The target is a Geodermatophilaceae protein of the polyketide cyclase / dehydrase and lipid transport family.

Target sequence: MSSVTGTRELPERRDDVWRALAVLAPYCPVCDVSYVVTGSGRRTTFVAVPGRPEGEPPEGAPRGRIVEWVPGRVVVTSLELTPETWTTRIELADTPAGGTQVTLTITHETRAKGRLARLVHGRAARPMVAQTVESELDKVPAHVALVRGG

Starting binder sequence: KITEEEFKKLKREVLRFFREGRREALEIIKDKSPEEQEKTIKNLNESLKSLKRLLRFAFAFSFGIDSDSAFN

Predicted starting complex, target first:
Amino acid sequence: MSSVTGTRELPERRDDVWRALAVLAPYCPVCDVSYVVTGSGRRTTFVAVPGRPEGEPPEGAPRGRIVEWVPGRVVVTSLELTPETWTTRIELADTPAGGTQVTLTITHETRAKGRLARLVHGRAARPMVAQTVESELDKVPAHVALVRGG
Amino acid sequence: KITEEEFKKLKREVLRFFREGRREALEIIKDKSPEEQEKTIKNLNESLKSLKRLLRFAFAFSFGIDSDSAFN
């Protein structure tokens, strides 16, 4: 199990940032990802499909679920990327200037067969997890802009 | 948001860490039974396939590459 954390500060108020990030729309143009959502709240599960495909989600598409939901403050999702499970925690805090600090943590576990193979796989995957943290944080302003423009 | 060159760099780094880790793993098991050695190598080969699949997934989200073949 390994974790990567990143943070950004935005000028927008925490509730505005929350509204932008705590949504699983059928299609997100910021990420270019479609979500097929089942359930609600803490019982939410979803399938994430890159792009805007027609028809059923492809076999093997990443499946996720909401693990923790604290309105305005924290959302945690678990995403299955066999043989890895990525647990993403987004936490929002107020800044002194009236903006928002966004903290994103991805914790990844590797379930490959064999202890040595798991260690090798997990260590090799870490740069990819780190890049994902930075990329997702870089998208936050676009998420906020989308909600405000809509 | 990742450029093609940034992804190529990421892929090289991920594969380099895997190769280094594999070399270290093989050294650890060099005095183990042939059966244990064979099992470890098989597991490492399966992990490499899975890692390449994971790379294709990450790239699809960054560059919009079709992810169907990555998951099939």

All structures and binding outcomes here are computational predictions, and none has been measured.

What do A25L and N43H do together? In the starting binder, our first baseline, A25 in helix 1 touches target L116, and N43 in helix 2 touches target K113.

Result: The pair is predicted to impair binding severely and is dropped. L25 adds target V120 and H43 adds G114, but the binder shifts, losing contacts with target L116, V33 and G60 elsewhere. Either substitution could be responsible.

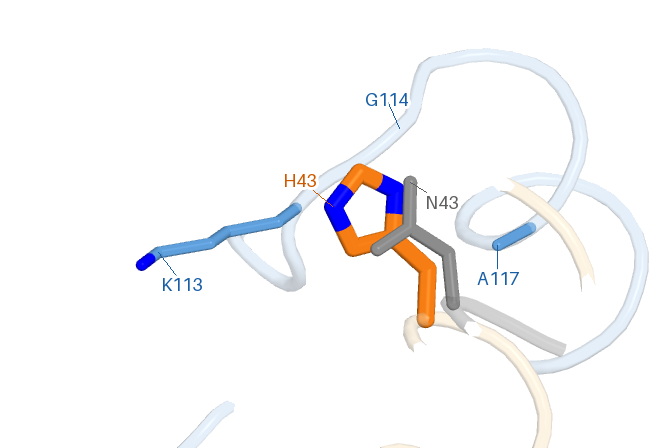
N43H near target K113, G114 and A117, with the old side chain gray, the new one orange and target residues blue. The close-ups each come from a single predicted structure, whose polar contacts are dashed; the text goes by what most predictions agree on, which may be fewer bonds.

How does L51W fare? Binder L51, in helix 2, rests against target H121 and A125.

Result: This mutant is predicted to impair binding greatly, so L51 stays. No reliable binding arrangement emerges, perhaps because tryptophan is too bulky to lie against this target helix.

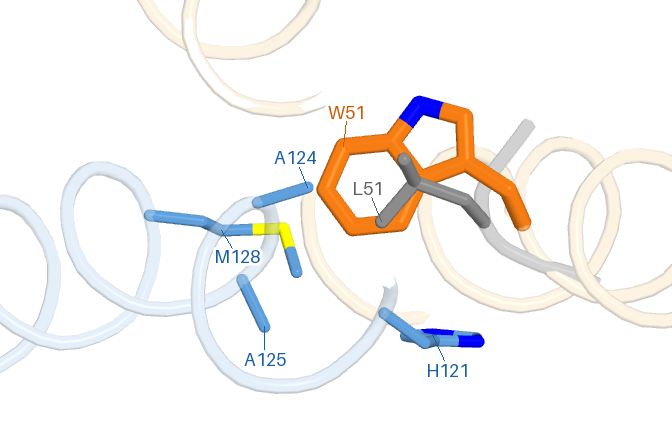
L51W with target H121, A124, A125 and M128.

What happens with A25W, where the binder's alanine meets target L116?

Result: Binding is predicted to be strongly impaired, and alanine remains. The binder cannot be placed with confidence, suggesting little room for a large ring.

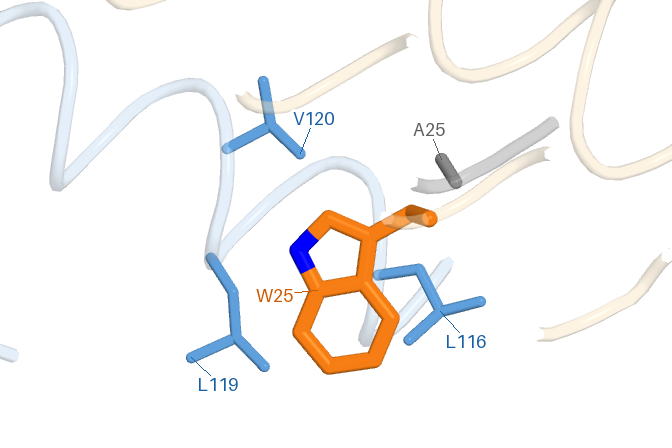
A25W with target L116, L119 and V120.

What is the effect of F18L? Binder F18, in helix 1, lies against target V120 and A124.

Result: The substitution is predicted to impair binding sharply and is discarded. The complex becomes uncertain. Leucine is also hydrophobic, but may not cover these small side chains as the ring does.

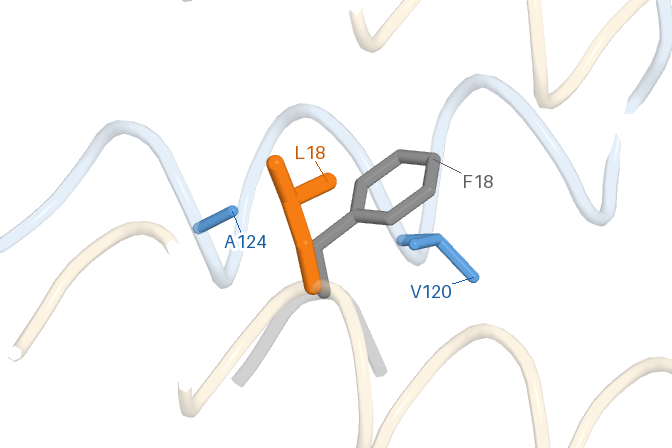
F18L with target V120 and A124.

What if F18L comes with S50Q? Binder F18 touches target V120 and A124, while S50, in helix 2, touches P83 in a target loop.

Result: Together they are predicted to impair binding severely, and neither is kept. Again no dependable arrangement appears. F18L does this alone, so we learn little about S50Q.

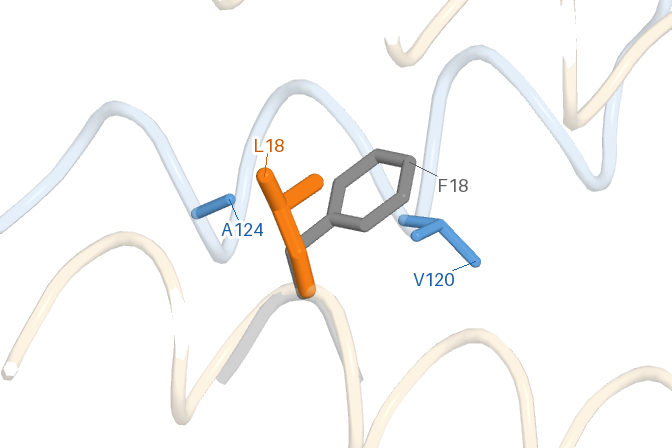
F18L in the double mutant, with target V120 and A124.

How do A25Q and A60L perform as a pair? Binder A25 contacts target L116, and A60, in helix 2, only grazes target P50.

Result: This mutant is predicted to impair binding greatly and is set aside. The binder's placement is unresolved. Both side chains grow, so crowding is plausible at either site.

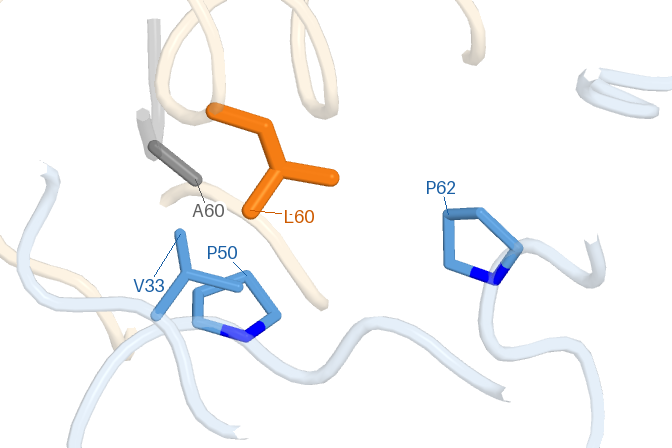
A60L laid onto the baseline's pose, with target V33, P50 and P62.

What does A25D do to the binder's small nonpolar contact with target L116?

Result: Aspartate is predicted to impair binding strongly, leaving the baseline unchanged. No trustworthy complex forms in the model. Charge probably suits this hydrophobic spot poorly, and since every replacement tried exceeds alanine in size, space may matter too.

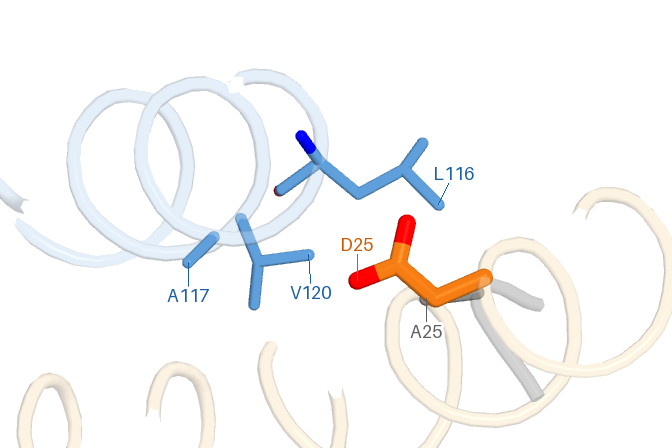
A25D laid onto the baseline's pose, with target L116, A117 and V120.

What comes of combining S47A and S50Q in helix 2? Binder S47 has a hydrogen bond with target H121 involving the backbone, and S50 touches target P83.

Result: The pair is predicted to improve binding and becomes the baseline. A47 sits against H121 without that bond, and Q50 retains P83. Binder F18 gains target H121, and binder S62 a backbone hydrogen bond with target K139, while some contacts with target M128 and G60 disappear. A closer fit around H121 may help, but neither substitution can be credited alone.

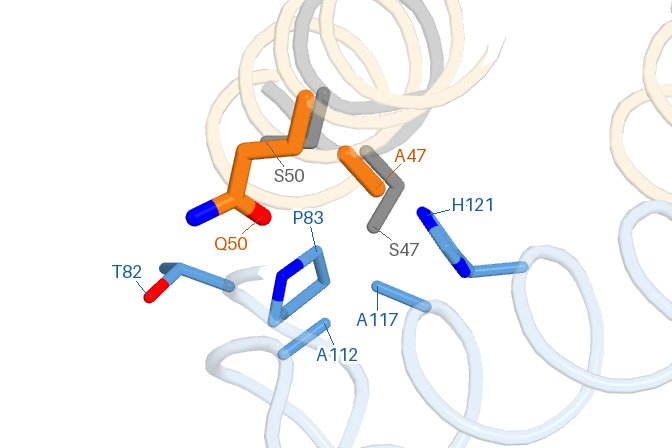
S47A and S50Q with target T82, P83, A112, A117 and H121.

How does F18L behave in this baseline, where binder F18 touches target V120, H121 and A124?

Result: Once more it is predicted to impair binding severely, and F18 stays. Leucine only skims V120 and A124 and loses H121, supporting the inference that the ring's reach matters.

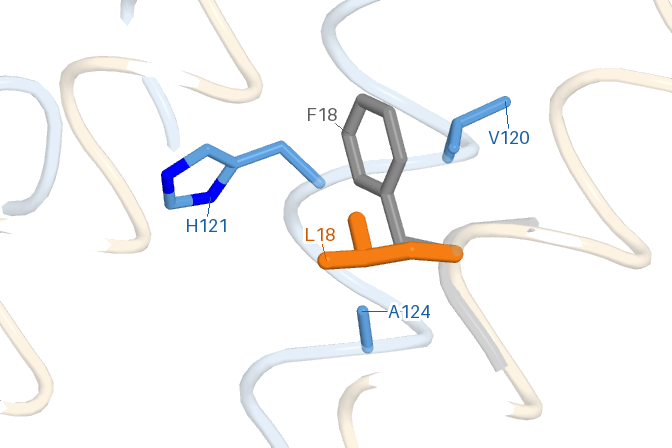
F18L with target V120, H121 and A124.

What about F17I? Binder F17, in helix 1, lies against target A124 and P127.

Result: Isoleucine is predicted to improve binding and is carried forward. It keeps both contacts and adds target R123. Binder L10 regains target M128, though binder F61 loses target V49. A compact, branched side chain may fit this helix surface better than a flat ring.

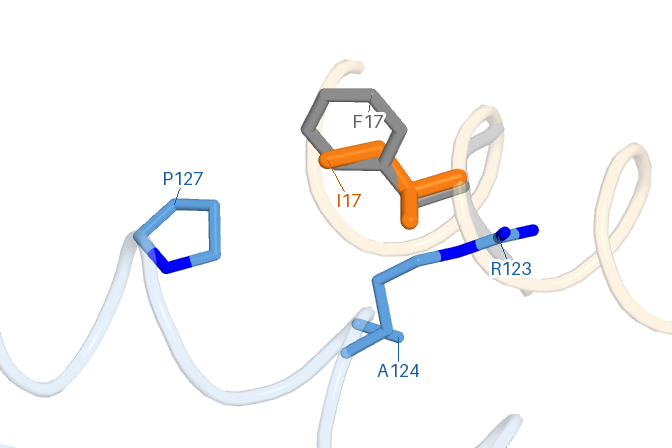
F17I with target R123, A124 and P127.

What follows from I17A, given that binder I17 contacts target R123, A124 and P127?

Result: This substitution is predicted to impair binding, so I17 remains. Alanine reaches only A124, the binder shifts, and its F61 loses target P50. A methyl group seems too small to cover the patch.

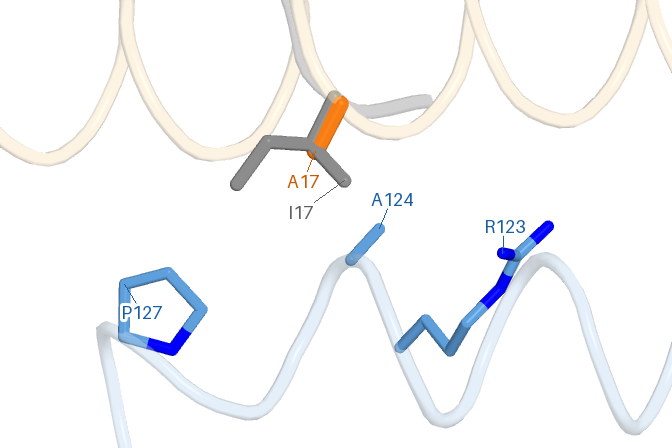
I17A with target R123, A124 and P127.

How does F63H fare? Binder F63, in helix 2, touches target Q131.

Result: The mutant is predicted to improve binding and becomes the baseline. H63 leaves Q131 and just brushes target D32, while binder F61 recovers target V49. A more polar ring may suit this edge, though the contacts do not clearly explain the gain.

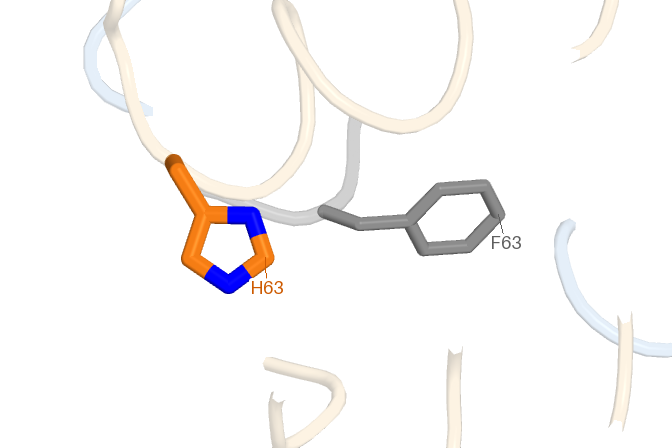
F63H, with the old binder laid onto the new pose and no target residue close enough to draw.

What does L51Y do where binder L51 meets target H121, A124 and A125?

Result: Tyrosine is predicted to impair binding greatly and is rejected. It touches target P83, E84, H121 and G122 and hydrogen-bonds to E84 and T110, but leaves both alanines. The binder shifts, and helix 1 loses contacts with target P127 and M128. As with tryptophan, bulk probably disrupts the fit, despite the new bonds.

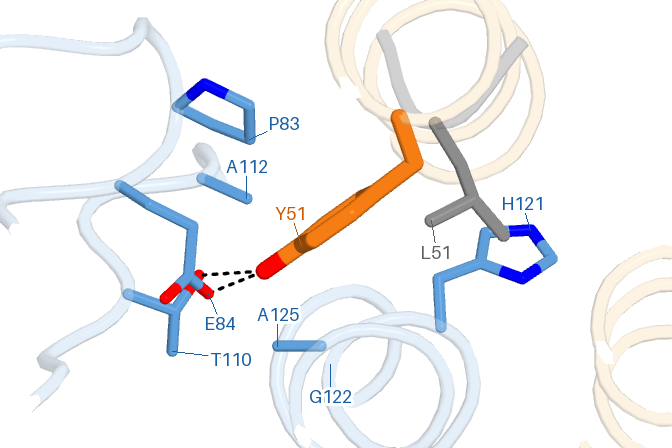
L51Y with target P83, E84, T110, A112, H121, G122 and A125.

What is the effect of S62L? In this baseline, binder S62 in helix 2 has no consistent target partner.

Result: Binding is predicted to be essentially unchanged, and serine stays. L62 reaches target Q131 and binder A58 regains target M128, but binder F61 loses target V49. These changes may offset each other.

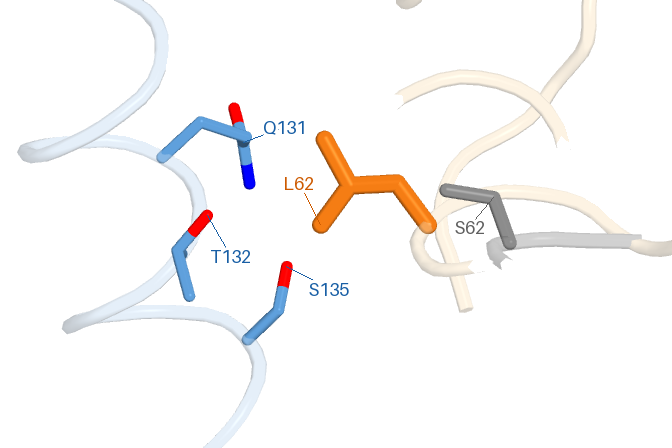
S62L with target Q131, T132 and S135.

Does L55I alter binding? Binder L55, in helix 2, rests on target M128.

Result: The swap is predicted to make little difference and is not adopted. Isoleucine keeps the contact, suggesting that either hydrophobic shape serves.

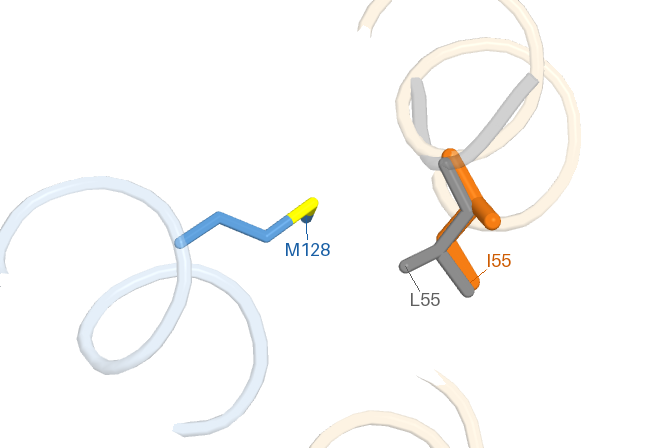
L55I with target M128.

What happens with I41K, at a position in binder helix 2 with no lasting target contact?

Result: Lysine is predicted to leave binding about the same, so I41 stays. K41 also finds no steady partner, which probably explains the tolerance. A salt bridge appears between binder K1 and target D32 without evident benefit.

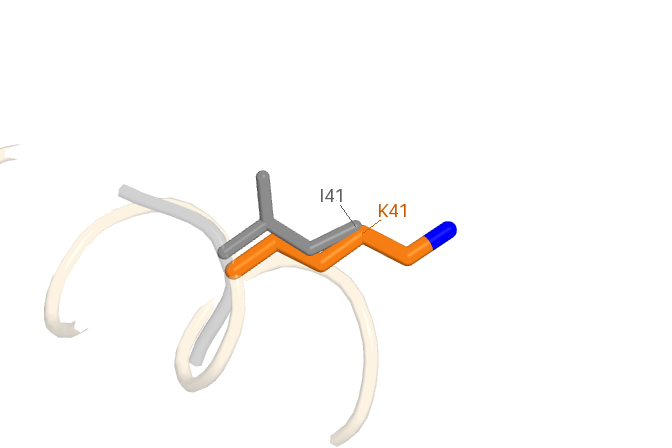
I41K, with no target residue close enough to draw.

The best design overall carries F17I, S47A, S50Q and F63H. It is predicted to improve binding greatly over the start, with a confidently modelled interface.

Final binder sequence: KITEEEFKKLKREVLRIFREGRREALEIIKDKSPEEQEKTIKNLNEALKQLKRLLRFAFAFSHGIDSDSAFN

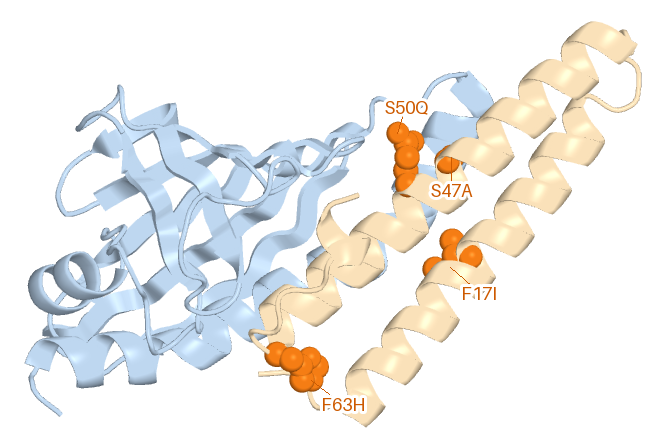
The final complex, with the target pale blue, the binder pale orange and side chains that differ from the start as orange spheres.

For this target, the predictions favor closely fitted hydrophobic side chains along its helical surface from L116 to Q131. On the binder, that means a small alanine at 25, a phenylalanine ring at 18, isoleucine at 17, leucine at 51, and leucine or isoleucine at 55. They also favor A47 and Q50 as a pair, facing target H121 and P83, and histidine over phenylalanine at the peripheral position 63.

Other modelled contacts were never varied. Binder L10, V14, L44 and L54 extend the hydrophobic surface, binder E24 forms a salt bridge with target R123, and binder F61 and F71 lie against the target's strands and loops around V49 and G60.

The predictions argue against bulk or negative charge at binder position 25, large aromatics at 51, leucine at 18 and alanine at 17. Added contacts or hydrogen bonds are not expected to help when they come with a shift that costs contacts elsewhere.